The target is an acyl carrier protein from Bacillus, one of a family of small proteins that hold acyl chains during biosynthesis. The site considered here is a largely helical surface with adjoining loops, and the binder is a nanobody (VHH).

Target sequence, possibly a single domain of the protein: MEIRNLSVNNLIEDITKMVVETLNLAEAPQHTEDLKTLGMDSLNTVSLIIKLEGCFNFEFDDHELHPKNFSTILNIIQLVENKISPK

Starting nanobody: QVQLVESGGGLVQAGGSLRLSCTASGYVAEYDRTAWYRQAPGKERELVAAIYSDGSTNYADSVKGRFTISRDNTKNTVSLQMDSLKPEDTAVYYCNAAVILRLVGVTFDFWGQGTQVTVSS

In silico complex, binder last:
């Protein structure tokens, strides 16, 4: 995966791709689908966190790493958008 | 999936009060907006009240001064206090929650199944 200045138009697509790759899924899940039912566990959550931090150039705060925040693709998109938003 | 569970509906006499509650369960923890809508027979669904993550609120003119929307983040609930109820308030009340992705320009809306409120004369 090439690291680039990510456009906001690609945010949903990029995060979805990272989830698919991390869980080795055959197809993209619905954005509200419970990722635990698709094989999300503590190990691949850590892998996803590392990918997100590297790709979007930020670090999660410790309290943001609660497993519930990684329950769905939509949760992850919302979390990343909040981290990269101008304030 | 995200689950919204409404409670508190029922039958009440005009001039009475009801409190509706809606619990947003599970894995989408922070909604940007939560709201109550209602739909009376033969009418279109209308916004009743909304509360945003910054605490700001919006009310339909027909309920201003009588209804109060509030959010309790510790219980992950949104409530609608309905005072001075009128027969015109009779409707199915729907809980709505929205995730607003402002950088992407997309809004995801989630809806409960609705709870009946009936106000008798």
């Amino acid at each position: 995966m090439e690291i680039r200045n990510l456009s906001v138009n690609n945010l949903i697509e990029d995060i979805t791709k990272m989830v698919v790759e991390t869980l080795n899924l055959a197809e993209a899940p619905q954005h509200t689908e419970d990722l635990k039912t698709l094989g999300m566990d503590s190990l691949n959550t850590v892998s996803l966190i590392i990918k997100l931090e590297g790709c979007f150039n930020f670090e999660f705060d410790d309290h943001e790493l609660h497993p519930k925040n990684f329950s769905t693709i939509l949760n992850i998109i919302q979390l990343v958008e909040n981290k990269i938003s101008p304030k | 999936q995200v689950q919204l569970v409404e409670s508190g509906g029922g039958l009440v006499q005009a001039g009475g009060s009801l409190r509706l509650s809606c619990t947003a369960s599970g894995y989408v923890a922070e909604y940007d907006r939560t709201a109550w809508y209602r739909q009376a027979p033969g009418k279109e669904r209308e916004l009743v009240a909304a509360i945003y993550s910054d605490g700001s609120t919006n009310y339909a003119d027909s309920v201003k001064g009588r209804f109060t929307i509030s959010r309790d983040n510790t219980k992950n609930t949104v409530s609608l206090q309905m005072d001075s109820l009128k027969p015109e308030d009779t409707a199915v009340y729907y809980c709505n929650a929205a995730v607003i992705l402002r950088l992407v320009g997309v809004t995801f809306d989630f809806w409960g199944q609705g709870t009946q409120v009936t106000v008798s004369s």

Numbering is sequential along each chain and follows no antibody scheme. Nothing here is measured in a laboratory: every structure and every outcome is computed.

At the outset, the nanobody's CDR1 lies against target T72, N75 and Q78. Its CDR3 reaches from target H31 and T32, across L74, I77 and E81, to V8 and L11. Each mutant is built on and compared with the baseline, the best design so far. Mutations always refer to the nanobody.

## Mutant 1: A29L

A29L, in CDR1, is predicted to be neutral. Alanine only grazes target N75, whereas leucine rests against Q78 and hydrogen-bonds to it through the backbone. Binder Y27 loses its backbone bond to N75, which may offset the gain. The baseline stands.

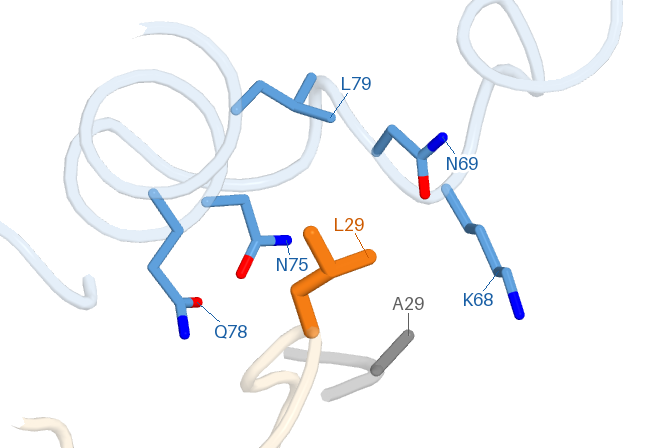
A29L near target N75, Q78 and L79, with the old side chain gray, the new one orange and target residues blue. Here and below, any dashes link polar atoms that lie close in one sampled model; some don't hold up in repeat predictions, and the text doesn't count them.

## Mutant 2: Y27F

Y27F, also in CDR1, leaves predicted affinity about the same. The ring keeps its contact with target T72 and adds D34, while the backbone bond to N75 disappears. The hydroxyl seems dispensable in this pose, and the baseline keeps tyrosine.

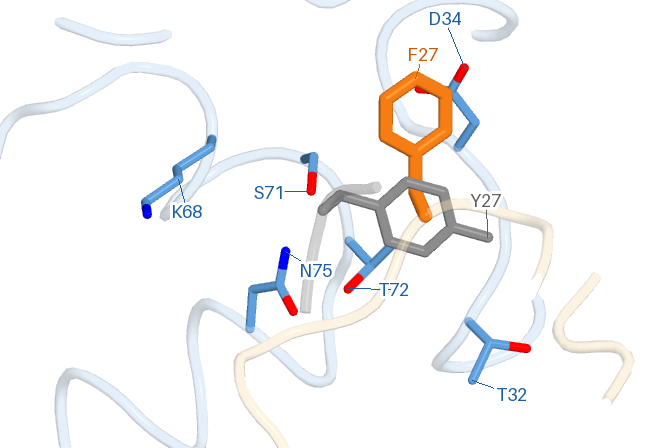
Y27F near target D34, T72 and N75.

## Mutant 3: D32Q

The CDR1 mutation D32Q is predicted to be beneficial. Both side chains merely brush target Q78, but binder A29 gains a backbone hydrogen bond to N75. Removing the charge may help the loop settle. Q32 enters the baseline.

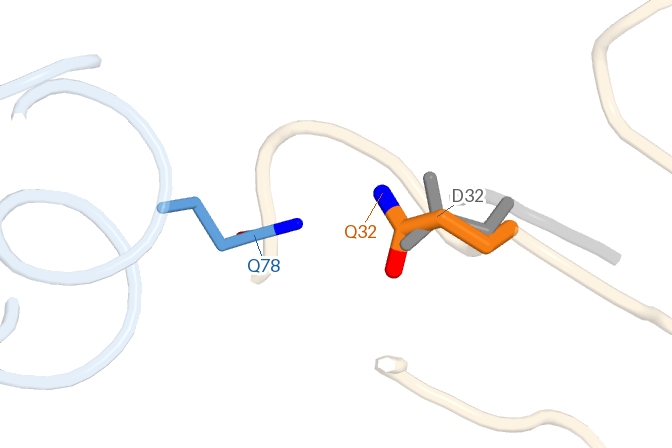
D32Q near target Q78.

## Mutant 4: T34M and F108Y

With T34M in CDR1 and F108Y in CDR3, predicted affinity is higher. Position 34 has no lasting target contact in either form. The ring at 108 stays against target H31 and L74, giving up I12 but gaining a hydrogen bond to H31.

Elsewhere, binder Q1 bonds to target T32, Y27 meets K68 and the A29 backbone bonds to Q78, while binder V2 and V99 lose contact with T32 and Q78, respectively. The tyrosine hydroxyl is a plausible contributor, but neither mutation is tested alone. Both are carried forward.

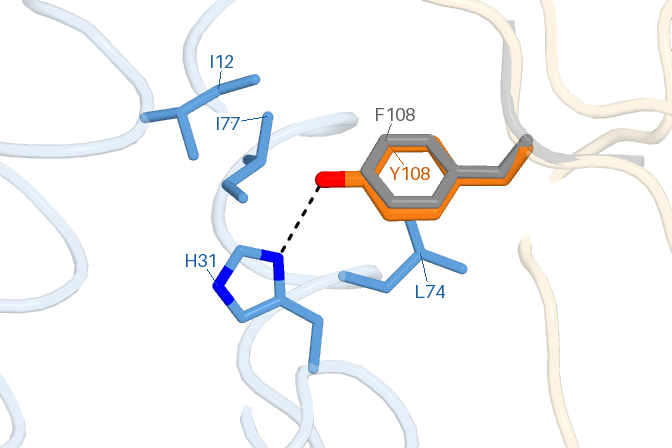
F108Y near target I12, H31 and L74.

## Mutant 5: Y108D

Y108D is predicted to be strongly deleterious, and the complex can no longer be modelled reliably. Short, charged aspartate is probably a poor substitute for a ring covering target H31 and hydrophobic L74. Tyrosine stays.

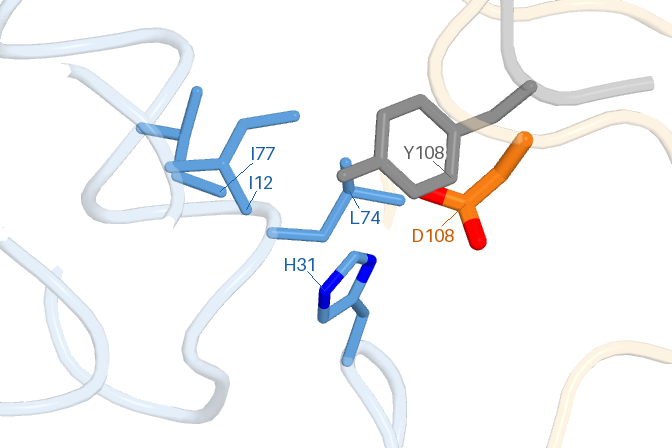
Y108D near target H31 and L74.

## Mutant 6: Y108Q

Predicted affinity is much lower with Y108Q. Glutamine touches target T32 and L74 but loses both the packing and the hydrogen bond at H31, and the bonds made by binder Q1 and A29 go too. A flexible polar group apparently cannot replace the ring, so the baseline is unchanged.

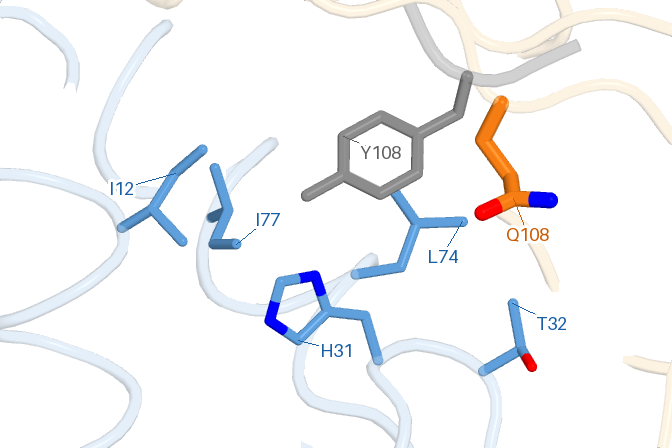
Y108Q near target H31, T32 and L74.

## Mutant 7: A29L

On the present baseline, A29L is predicted to be beneficial. Leucine lies against target Q78 and now also L79, a natural hydrophobic partner. Its backbone bond moves from Q78 to N75, and binder V99 regains Q78.

The same mutation is neutral in mutant 1, so the intervening changes may position the loop to use the larger side chain. L29 is kept.

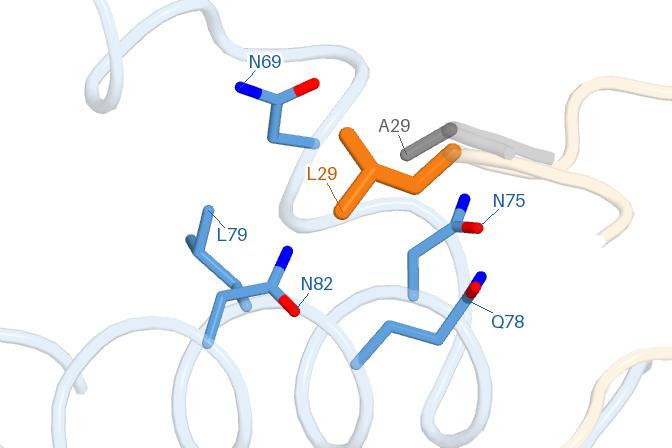
A29L near target N75, Q78 and L79.

## Mutant 8: L29V and E30W

The CDR1 pair L29V and E30W is predicted to be highly deleterious. Valine shifts to target K68 and N75, and tryptophan takes over Q78 and L79, where glutamate only skims Q78. Binder Y27 moves toward target D34 and T72, losing its packing against K68 and N75 and a hydrogen bond to N69. The added bulk may displace the loop. Neither mutation is kept.

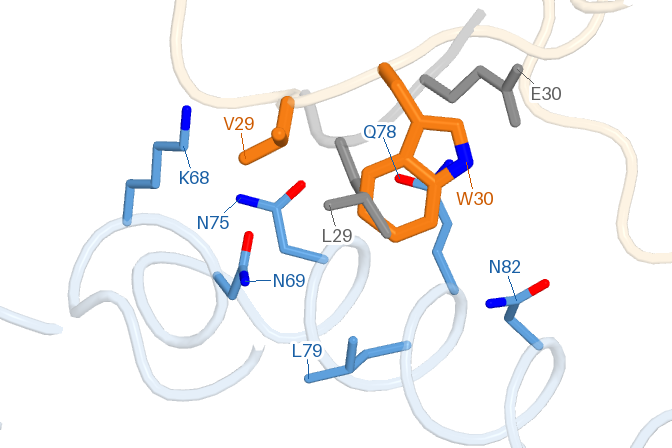
L29V and E30W near target K68, N75, Q78 and L79.

## Mutant 9: Q32D and G105R

Combining Q32D in CDR1 with G105R in CDR3 gives much lower predicted affinity. Neither new residue holds a target contact, yet binder Y27 again slips from K68, N69 and N75. The result agrees with the preference for glutamine in mutant 3, though arginine may share the blame. The baseline stands.

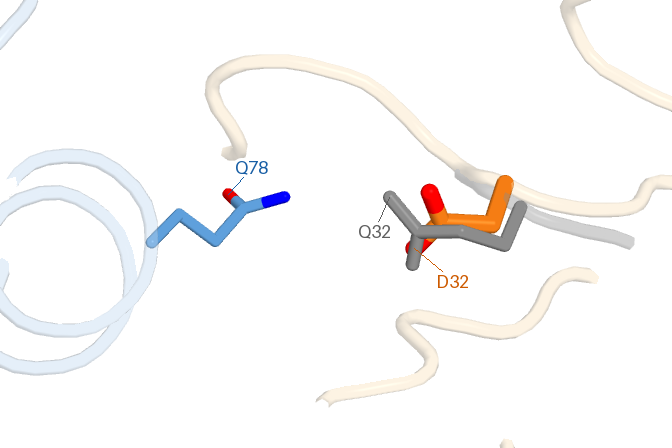
Q32D near target Q78.

## Mutant 10: V28Y

V28Y, in CDR1, is predicted to be severely deleterious. Valine only lightly touches target N75 and Q78, but with tyrosine no dependable binding geometry emerges. There may be too little room for a ring, and valine remains.

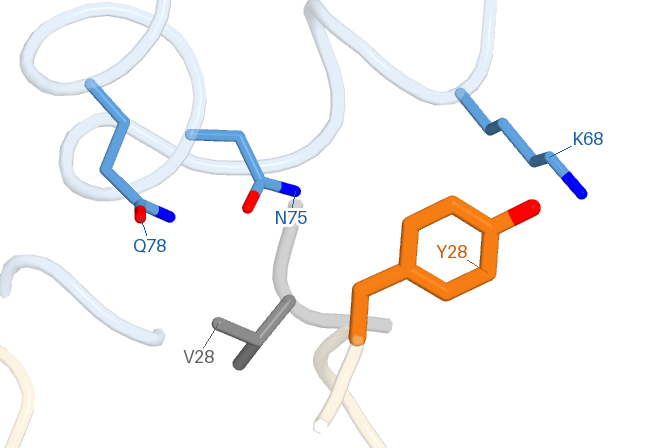
V28Y laid onto the baseline pose, near target K68, N75 and Q78.

## Mutant 11: Y27N and F110M

Predicted affinity falls sharply with Y27N in CDR1 and F110M in CDR3. Asparagine hydrogen-bonds to target S71 and N75 but gives up tyrosine's packing and its bond to N69. Methionine scarcely reaches target T32 and L74, which phenylalanine covers. New polar bonds seem not to repay the loss of aromatic surface, although the two effects cannot be separated. Both rings stay.

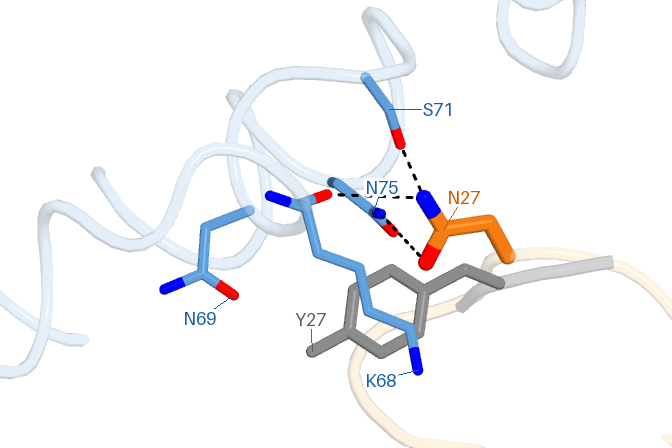
Y27N near target K68, N69, S71 and N75.

## Mutant 12: V99S and L101N

Together, the CDR3 mutations V99S and L101N are predicted to be strongly deleterious, and the nanobody cannot be placed with confidence. In the baseline, valine covers target L74 and Q78, and leucine covers I77, Q78 and E81. Polar replacements probably suit this partly hydrophobic helix face poorly, so both original residues remain.

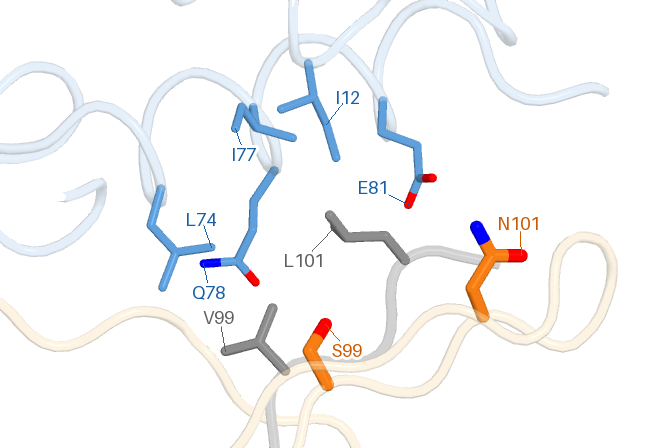
V99S and L101N laid onto the baseline pose, near target L74, I77, Q78 and E81.

## Mutant 13: R33A

R33A, in CDR1, lowers predicted affinity greatly. Neither side chain engages the target, so direct contacts do not explain the result. Binder Y27 shifts from target K68, N69 and N75 toward T72, suggesting that arginine supports the loop's shape. R33 is retained.

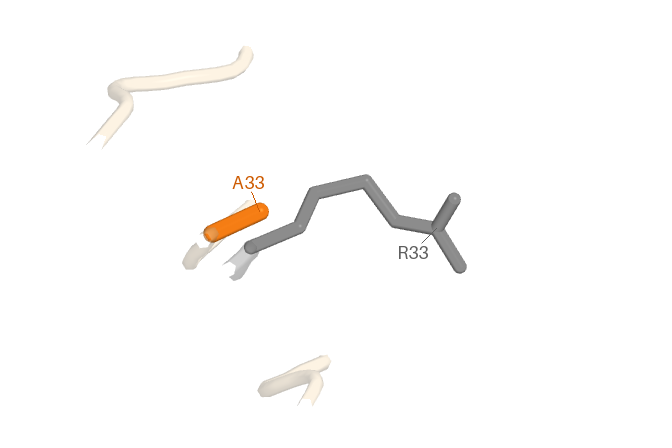
R33A, with no target residue close enough to be drawn.

## Mutant 14: Y108L

Y108L is predicted to be highly deleterious. Leucine keeps target L74 but loses H31, while binder L101 and V106 release Q78 and I12, respectively. Hydrophobicity alone appears insufficient at this position, and the baseline keeps tyrosine.

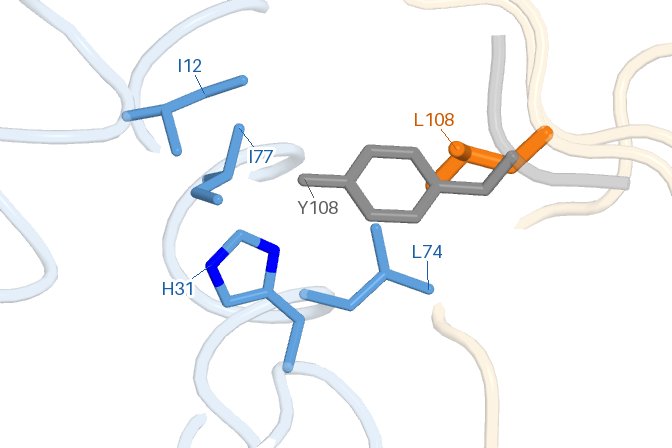
Y108L near target H31 and L74.

## Mutant 15: V99S and Y108S

With V99S and Y108S, predicted affinity is far lower, and no trustworthy model of the complex results. Both original side chains cover target L74, and tyrosine also holds H31. Small, polar serines would probably leave this patch exposed. Neither is adopted.

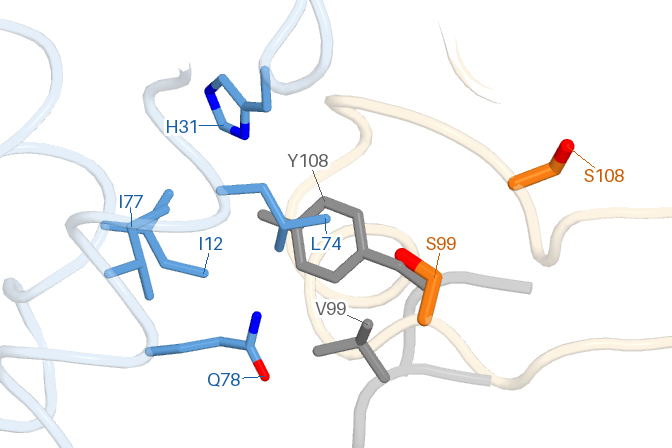
V99S and Y108S laid onto the baseline pose, near target H31, L74 and Q78.

## Mutant 16: L29D and R102H

L29D in CDR1 with R102H in CDR3 is predicted to be strongly deleterious. Aspartate abandons target N75, Q78 and L79 and only grazes N69. Histidine loses the backbone bond that arginine makes to target E81. Either loss could account for the outcome, and the baseline stands.

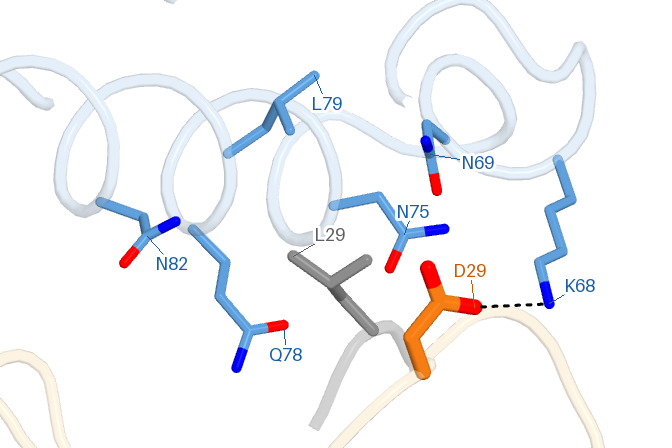
L29D near target N69, N75, Q78 and L79.

## Mutant 17: V28A and Y108K

Predicted affinity is much lower for V28A with Y108K. Alanine, like valine, makes only glancing contacts, and lysine retains target L74 without H31. Binder Y27 also drifts toward target S71 and T72. The loss of H31 echoes mutants 6 and 14, but alanine's share is unknown. Neither mutation is carried forward.

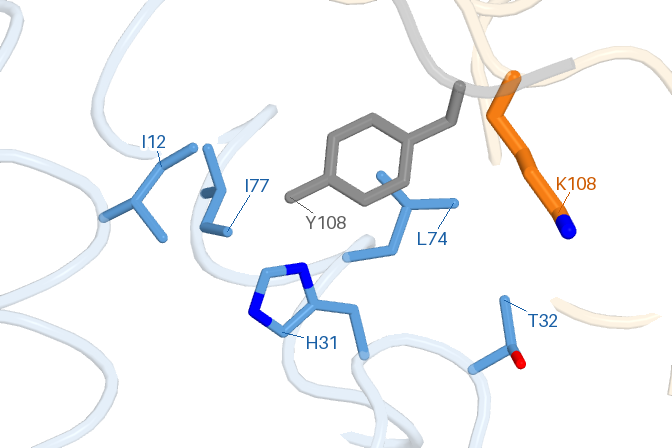
Y108K near target H31, T32 and L74.

## Mutant 18: S53D and G105P

S53D in CDR2 with G105P in CDR3 is predicted to be beneficial. Neither position holds a target contact before or after. Elsewhere, binder E30 gains a salt bridge to target K87, the L29 backbone bonds to Q78, and L101 exchanges Q78 for I12. Binder V104 loses L11 and its backbone bond to E81.

Proline may restrain CDR3 in a useful shape, but its effect cannot be separated from that of aspartate. Both join the baseline.

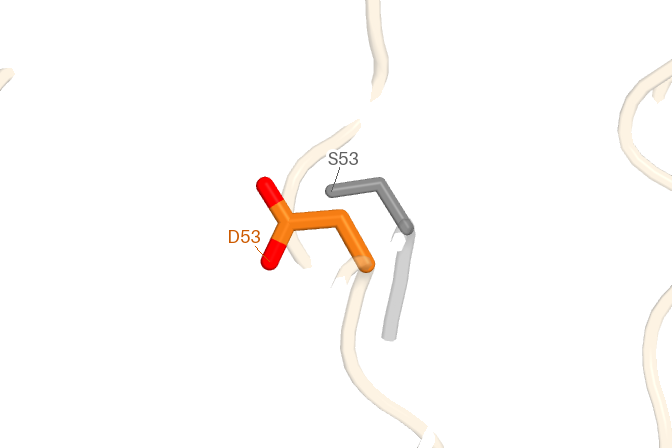
S53D, with no target residue close enough to be drawn.

## What the target favors

The best design is mutant 18, which carries A29L, D32Q, T34M, S53D, G105P and F108Y. Its interface is modelled with confidence, and its predicted affinity is far higher than that of the starting nanobody.

Final nanobody: QVQLVESGGGLVQAGGSLRLSCTASGYVLEYQRMAWYRQAPGKERELVAAIYDDGSTNYADSVKGRFTISRDNTKNTVSLQMDSLKPEDTAVYYCNAAVILRLVPVTYDFWGQGTQVTVSS

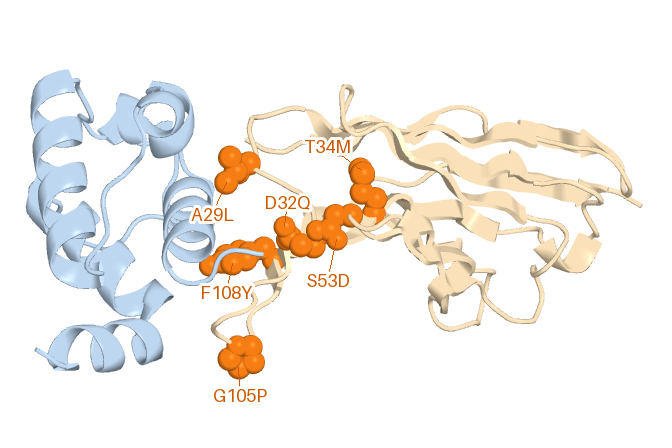
The final complex, with the target pale blue, the nanobody pale orange and side chains that differ from the start as orange spheres.

The predictions favor a hydrophobic CDR3 surface edged with polar bonds. The clearest preference is for an aromatic ring at binder position 108, with tyrosine spanning target H31 and L74 and hydrogen-bonding to H31. Binder V99 and F110 also cover L74, while L101, L103, V104 and V106 extend the nonpolar contact over target V8, L11, I12, I77 and I84. Binder R102 forms a salt bridge with target E81, despite lying near the like charge of K87. Support for these other positions comes only from paired mutations or modelled contacts.

In CDR1, the favored arrangement has an aromatic residue at 27 against target K68 and N75, a modest side chain at 28, and leucine at 29 against Q78 and L79. Backbone bonds to N75 and Q78 and the salt bridge from binder E30 to target K87 complete it. Binder Q32 and R33 appear to help indirectly.

The predictions argue against nonaromatic replacements at 108, tyrosine at 28, alanine at 33 and, less certainly, polar residues at 29, 99 and 101. They also disfavor changes that pull binder Y27 away from target K68, N69 and N75, even when the mutated residue never touches the target.